Nanobody mutations at the interface with Cx9C motif-containing protein 4

The target was mitochondrial Cx9C motif-containing protein 4.

Target sequence: MSDEINETCKPQACAIQNCLMKNGYNESKCSYYIDELYKCCKKFYESNGSSASSVCCPKFNLLQLKLKQRELGQIDANLIDTKHG

Starting nanobody, numbered sequentially along the chain: QVQLVESGGGSVQAGGSLRLSCAASGSVSDLQAMGWFRQAPGKEREGVAALDTDDGSTYYANSVKGRFTVSLDNAKNTVYLQMNSLKPEDTALYYCAASDILFGLRSGNFFVAYWGQGTQVTVSA

Predicted starting complex, target first:
């Protein structure tokens, strides 16, 4: 039904949801799982280009903001788009 | 950057109405959910109302269903919470909230990536 690439990082998204349900949707108690999702989404875009999409990942520009804010390492958009396009 | 700024809080007697506003600025076109949470003194923060920014679907906590309405003005990037038939139990700090990812909206709850500063709503008996 759904493509596997369209649901890339789903285990990480499920882990966040479980943590949020346990902690009253207080995301500050779930930072580890949030970081794991954003790192998974970083690899997703690095592998598939900035125009790819997964329902479990932020759009590319918002992911870049979060990667910078959380010090998880930014993606070089020019490099990955040259390689894929 | 994404910033959320609430307004419209205040004091009202039971049975009254208030409308909260939340202006979103920055990289807002890619937000996937917006909504409102609240926190009463001594209680945990709870989801109140959520809106899927793609298809406009809305979800509410059972305690506010039928009394509160969340809506979005895309032209102004502003989400609203119309609160009618207010009760003293609705007294709380109300937070605008938004997410960069949409999965599992449930009874007004969702994963929050961005918070506003909060606006106080006080309902007198």
């Amino acid at each position: 039904m759904s493509d596997e690439i369209n649901e890339t990082c789903k285990p990480q998204a499920c882990a966040i949801q479980n943590c949020l349900m346990k902690n009253g949707y207080n995301e500050s108690k779930c930072s580890y799982y949030i970081d794991e999702l954003y790192k998974c989404c970083k690899k997703f875009y690095e592998s598939n280009g900035s125009s790819a999409s997964s329902v479990c990942c932020p759009k590319f520009n918002l992911l870049q903001l979060k990667l910078k804010q959380r010090e998880l390492g930014q993606i070089d958009a020019n490099l990955i788009d040259t390689k894929h396009g | 950057q994404v910033q959320l700024v609430e307004s419209g809080g205040g004091s009202v007697q039971a049975g009254g109405s208030l409308r909260l506003s939340c202006a979103a600025s920055g990289s807002v076109s890619d937000l996937q959910a917006m909504g409102w949470f609240r926190q009463a003194p001594g209680k945990e923060r709870e989801g109140v109302a959520a809106l899927d920014t793609d298809d406009g679907s809305t979800y509410y906590a059972n305690s506010v269903k039928g009394r509160f309405t969340v809506s979005l003005d895309n032209a102004k990037n502003t989400v609203y919470l119309q609160m009618n038939s207010l009760k003293p139990e609705d007294t709380a700090l109300y937070y605008c909230a938004a997410s960069d990812i949409l999965f599992g909206l449930r009874s007004g709850n969702f994963f929050v990536a961005y918070w506003g500063q909060g606006t106080q709503v006080t309902v007198s008996a």

All structures and binding outcomes described here came from computation, not from experiment.

1. The first candidate combined N109R and F111K in CDR3, and its predicted affinity was far lower than that of the starting design, which served as the template. Binder N109 had rested against target Y25, and F111 against the hydrophobic helix residues I16, L20 and I34. With both positions positively charged, the nanobody could not be placed reliably, and neither mutation could be singled out as the cause.

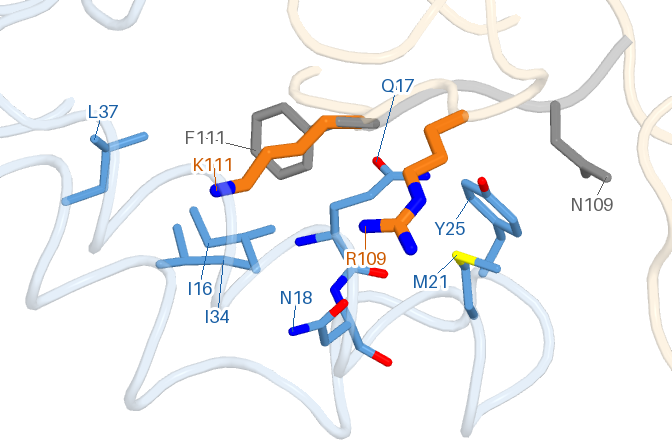
N109R and F111K, overlaid on the earlier pose near target I16, Y25 and I34, with old side chains gray, new ones orange and target residues blue. Only one of the repeated predictions is pictured each time, with dashes for its possible hydrogen bonds; the text follows the consensus of the predictions, so the two can differ.

2. With L31F in CDR1, predicted affinity fell. The leucine had only grazed target L62, whereas the ring made full contact, and binder L102 and F103 gained backbone hydrogen bonds with target V55. However, binder D30 left target K59 and L62, and framework R45 lost its salt bridge to target E27. These losses may have outweighed the gains.

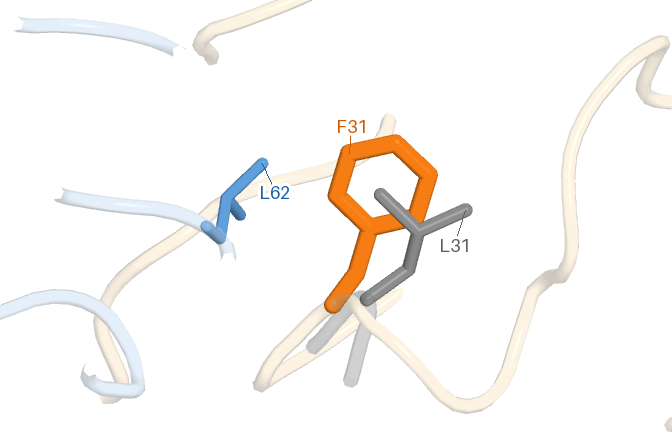
L31F beside target L62.

3. A113L, in CDR3, was predicted to bind far worse than the template. The alanine's backbone had formed a hydrogen bond with target K66, but the mutant had no dependable pose. In this arrangement of the loop, there may have been too little room for a larger side chain.

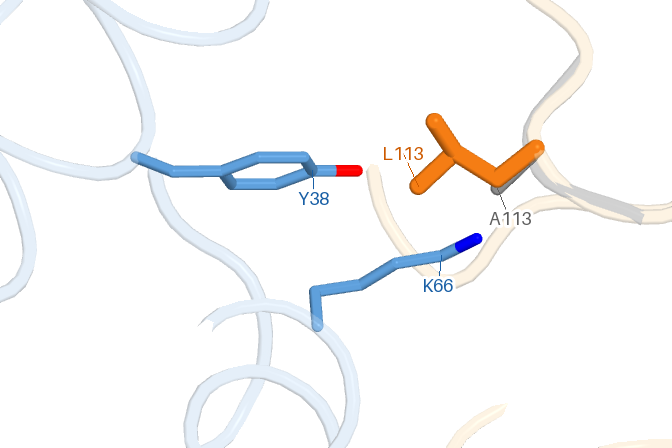
A113L, overlaid on the earlier pose, with target Y38 and K66.

4. When G108L and F111K were made together in CDR3, predicted affinity rose greatly, and this candidate became the template. L108 brushed target Y25, where glycine had made no steady contact. K111 gave up target L20 but kept I16 and I34, and it both lay against and hydrogen-bonded to Y38. Lysine plausibly suited this patch by pairing a greasy stem with a polar tip. Binder S29, Q32 and L102 also gained hydrogen bonds to the target's V55–K59 loop, while the R45 salt bridge was among the contacts lost. The credit could not be divided between the mutations.

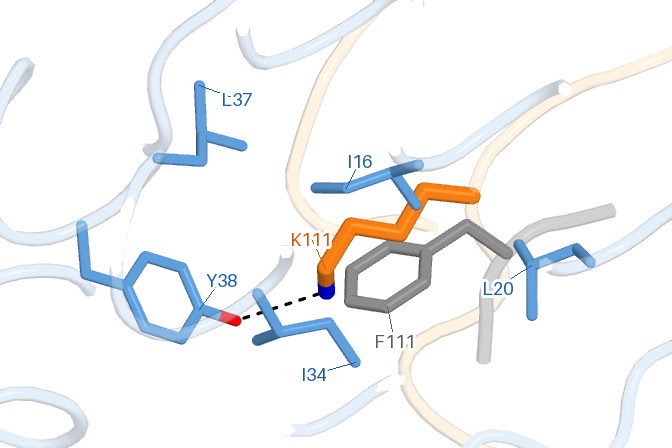
F111K among target I16, L20, I34, L37 and Y38.

5. The candidate with Q32L in CDR1 and V112L in CDR3 scored far below the new template. L32 stayed against target K59 but could not reproduce the glutamine's hydrogen bond to the C57 backbone. L112 reached target I34 and Y38, whereas valine had only skimmed E27. Binder Q1 and S29 also lost their hydrogen bonds to target Q69 and K59. The added hydrophobic contact apparently did not compensate, although either mutation could have been responsible.

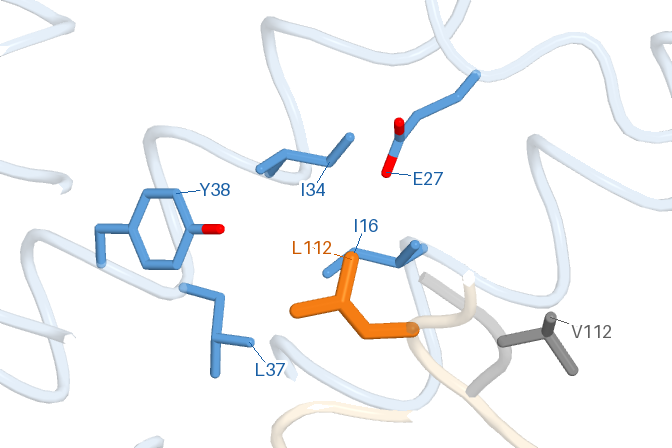
V112L near target E27, I34 and Y38, with the old binder overlaid on the new pose.

6. Predicted affinity was much lower with I101T and K111F, both in CDR3. Threonine touched the same target residues as isoleucine, C56, C57 and P58, but offered less nonpolar surface. The restored phenylalanine retained target I16, I34 and Y38 without the hydrogen bond to Y38, and binder Q1 lost its bond to target Q69. Either mutation could explain the fall.

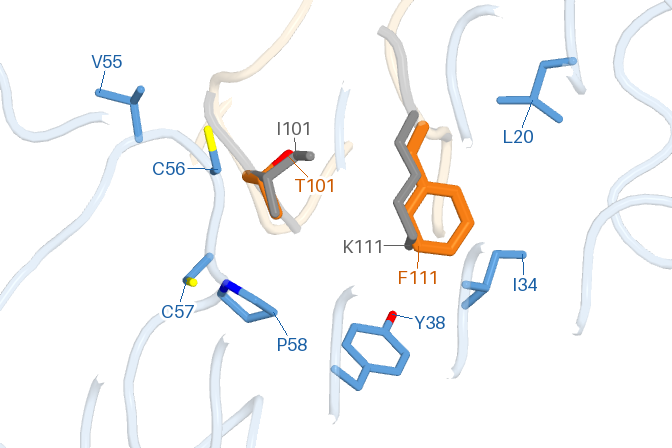
I101T and K111F with target I34, Y38 and the V55–P58 stretch.

7. A candidate carrying I101F and V112I was predicted to bind much worse. Binder I101 had fitted against target C56, C57 and P58, and V112 had lain at the edge of target E27. Enlarging both CDR3 side chains left no trustworthy pose. Crowding was a possible reason, but it could not be traced to one site.

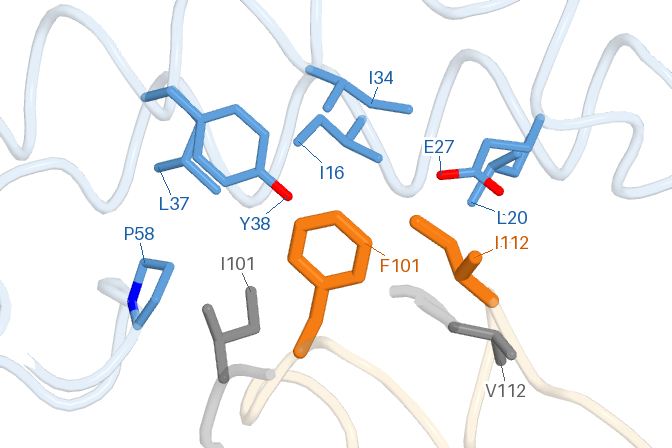
I101F and V112I near target E27, I34, Y38 and P58.

8. With Q32E in CDR1 and D100P in CDR3, predicted affinity fell sharply. Q32 had hydrogen-bonded to the backbone of target C57, while D100 had bonded to target Y38 and lain against P58 and L62. No reliable complex emerged. Glutamate lacks the amide hydrogen donor of glutamine, and proline removes the carboxylate while constraining the loop, so both bonds were probably at risk.

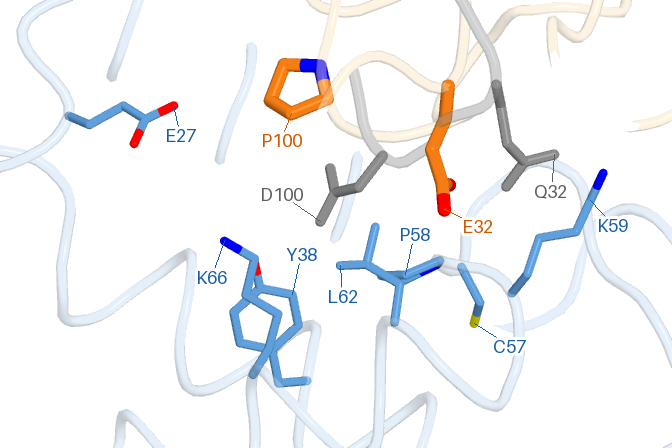
Q32E and D100P with target Y38, C57, P58, K59 and L62.

9. V112R alone scored far below the template. Unlike the valine, the arginine engaged the target extensively, forming a salt bridge with E27, a hydrogen bond with Y38 and contacts with I16 and I34. It also brought positive charge close to target K66. The pose shifted, and binder S29 and F37 lost their contacts with target K59 and Y25. Displacement and repulsion may have cost more than the new interactions supplied.

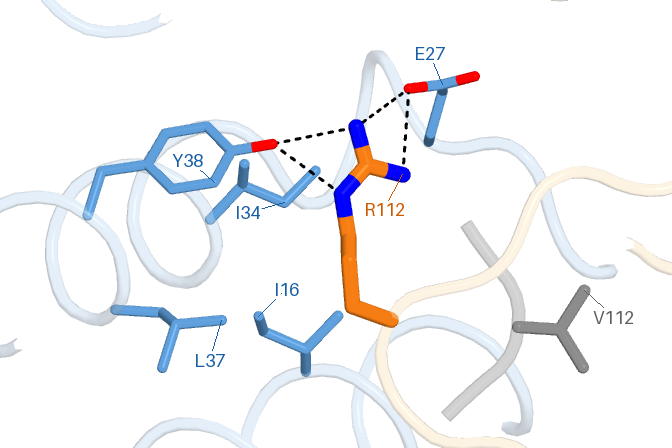
V112R near target I16, E27, I34 and Y38, with the old binder overlaid on the new pose.

10. N109G lowered predicted affinity. In the template, this CDR3 asparagine lay against target Q17 and M21 and hydrogen-bonded to Y25. Glycine made backbone bonds to Q17 and Y25 but had no side chain to cover the helix surface, which likely contributed to the decline. Binder S107 gained a bond to target Q17, while Q1 and W115 lost theirs to target Q69 and E27.

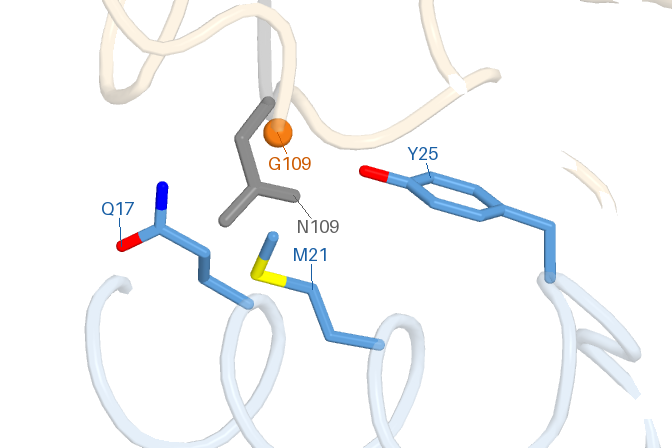
N109G with target Q17, M21 and Y25.

11. The CDR1 mutation D30A was predicted to bind worse. Alanine touched target L62 just as aspartate had, so the local contacts did not explain the result. The visible losses were more distant, with binder Q1 releasing target Q69 and W115 releasing target E27.

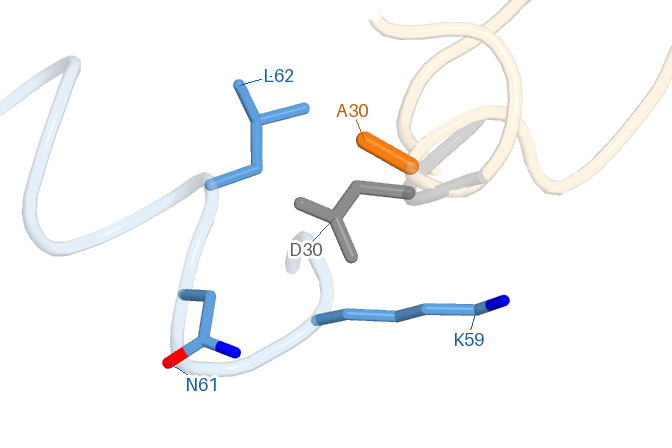
D30A near target K59, N61 and L62.

12. Predicted affinity was far lower for F103D. The CDR3 phenylalanine had nestled among target K10, A13, C14 and C56, with its backbone bonded to that of V55. The aspartate variant could not be positioned with confidence. A short, charged side chain was presumably a poor match for this largely nonpolar surface, despite the nearby lysine.

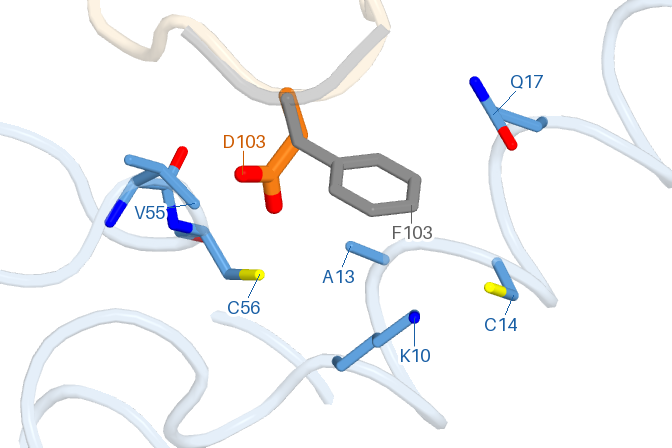
F103D, overlaid on the earlier pose, with target K10, A13, C14, V55 and C56.

13. F103H also scored below the template, though by less than F103D. Histidine kept target K10, A13 and C56 and the backbone bond to V55, and it added a hydrogen bond to Q17. Contact with target C14 disappeared, as did that between binder W115 and target E27. A ring seemed to preserve the pose, but a smaller, more polar one apparently filled the site less well.

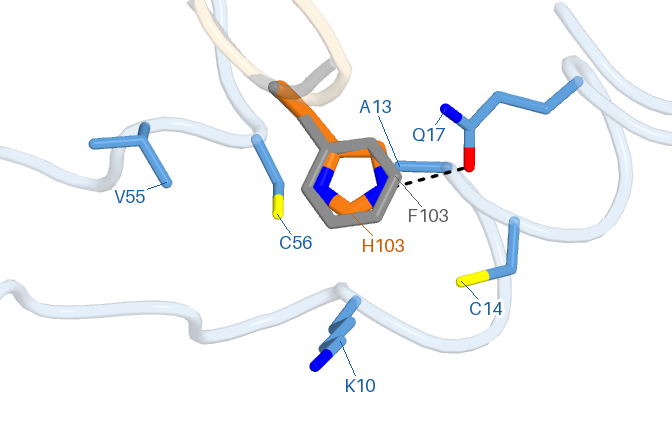
F103H with target K10, A13, C14, Q17 and C56.

14. With N109R alone, predicted affinity rose, and the mutation joined the template. Arginine retained the backbone bond to target Q17 and the contacts with Q17 and M21, which its long stem may have covered better. It gave up the hydrogen bond to target Y25, but binder V112 now met that ring; binder S29 lost its bond to target K59. This candidate differed from the first only by G108L, suggesting that L108 helped the loop accommodate R109 and K111 despite its own faint contact.

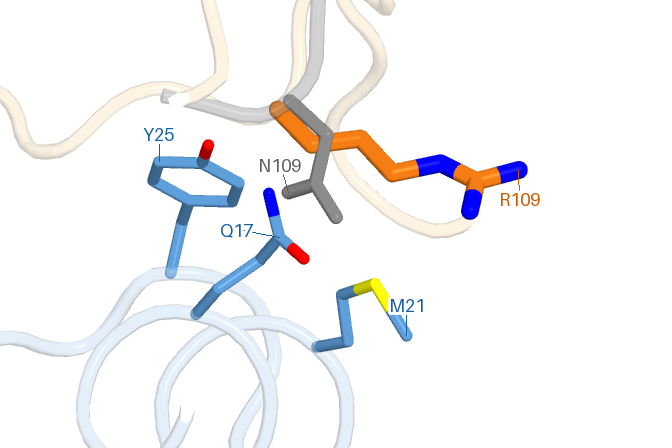
N109R with target Q17, M21 and Y25.

15. L31F, made on this template, left predicted affinity essentially unchanged and was not retained. The leucine had grazed target K59, and the ring merely grazed K59 and L62. Binder S29 gained a hydrogen bond and D54 a salt bridge to target K59, while D30 lost contact with L62. As in the second candidate, the larger residue seemed to rearrange neighboring contacts without a net benefit.

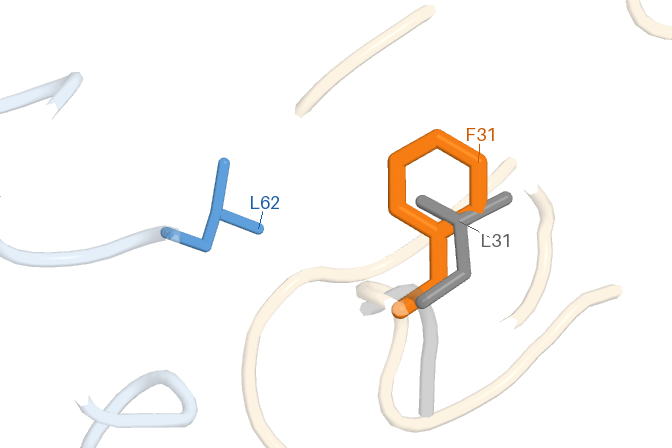
L31F near target L62.

16. A113L was predicted to bind better on this template and was carried forward. The alanine no longer had a steady target contact, and leucine reached lightly toward target Y38, L62 and K66. Such faint contacts explained the gain only in part. The contrast with the third candidate suggested that the intervening CDR3 mutations had made room for the leucine.

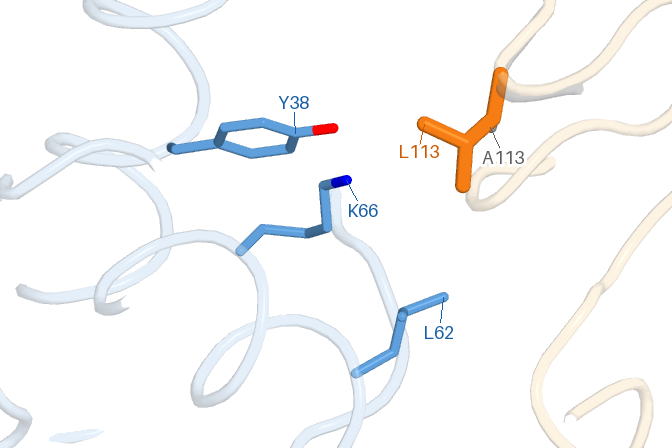
A113L with target Y38, L62 and K66.

17. Predicted affinity fell steeply with I101K. The isoleucine had covered target C56, C57 and P58, and its replacement left no credible pose. Putting a charge against this nonpolar loop surface was probably costly. Together with the threonine and phenylalanine candidates, the result pointed to a preference for a medium-sized aliphatic residue.

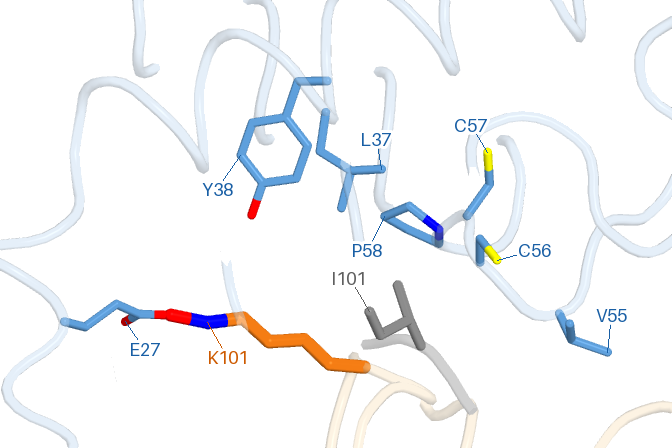
I101K near target Y38 and the V55–P58 stretch.

18. The pair F103Y and K111Y scored far below the template. Y103 reproduced the phenylalanine's contacts, including the backbone bond to target V55. Y111 kept target I16 and I34 and gained L20, but lost both the contact and the hydrogen bond with Y38. That loss echoed the sixth candidate and offered a plausible explanation, although a penalty from the added hydroxyl at position 103 could not be excluded.

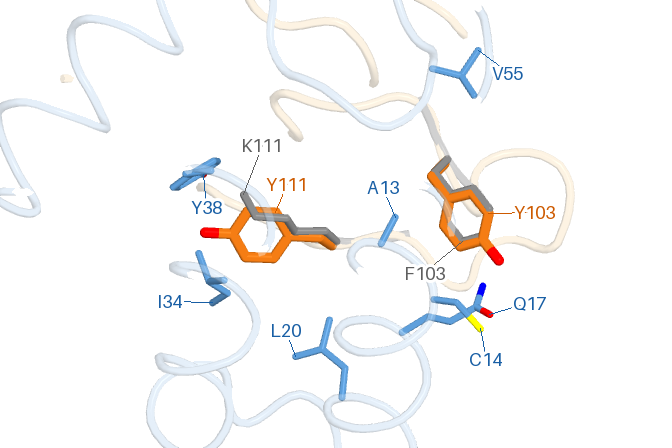
F103Y and K111Y with target A13, C14, L20, I34 and Y38.

The best design overall was candidate 16, which carried G108L, N109R, F111K and A113L. Its modelled interface was confident, and its predicted affinity was far higher than that of the starting nanobody.

Final sequence: QVQLVESGGGSVQAGGSLRLSCAASGSVSDLQAMGWFRQAPGKEREGVAALDTDDGSTYYANSVKGRFTVSLDNAKNTVYLQMNSLKPEDTALYYCAASDILFGLRSLRFKVLYWGQGTQVTVSA

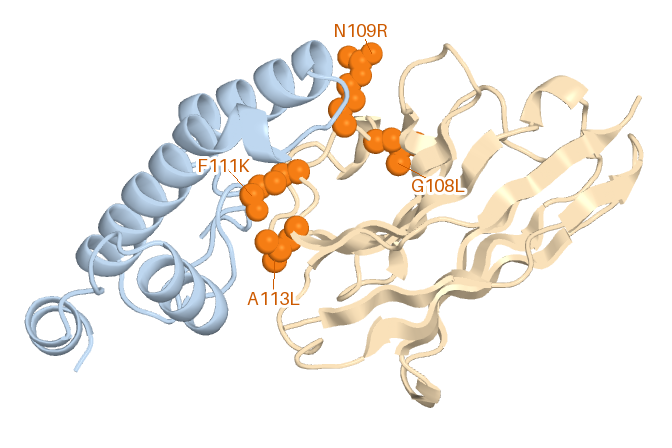
The final complex, with the target pale blue, the binder pale orange and side chains that differ from the start shown as orange spheres.

The predictions favored an interface carried mainly by CDR3. On the binder, they favored an aliphatic I101 against target C56–P58 and a nonpolar aromatic F103 against K10, A13, C14 and C56, with the backbone of residues 102 and 103 bonded to target V55. Long side chains with polar tips suited positions 109 and 111 when L108 was present: arginine lay along target Q17 and M21, and lysine crossed I16 and I34 to bond with Y38. Leucine at 113 helped only in the remodelled loop. Binder Q32 and D100 supplied hydrogen bonds to target C57 and Y38, though neither was mutated alone, while framework F37 and W115 supported the interface around target Y25 and E27.

The predictions disfavored charge at binder positions 101 and 103, a polar ring at 103, and trimming the side chains at 30 or 109. Every candidate that enlarged V112 or returned an aromatic residue to 111 scored far lower, although only V112R was tested alone, and phenylalanine at 31 offered nothing. Additional contacts were favored only where they left the existing pose and its hydrogen bonds largely intact.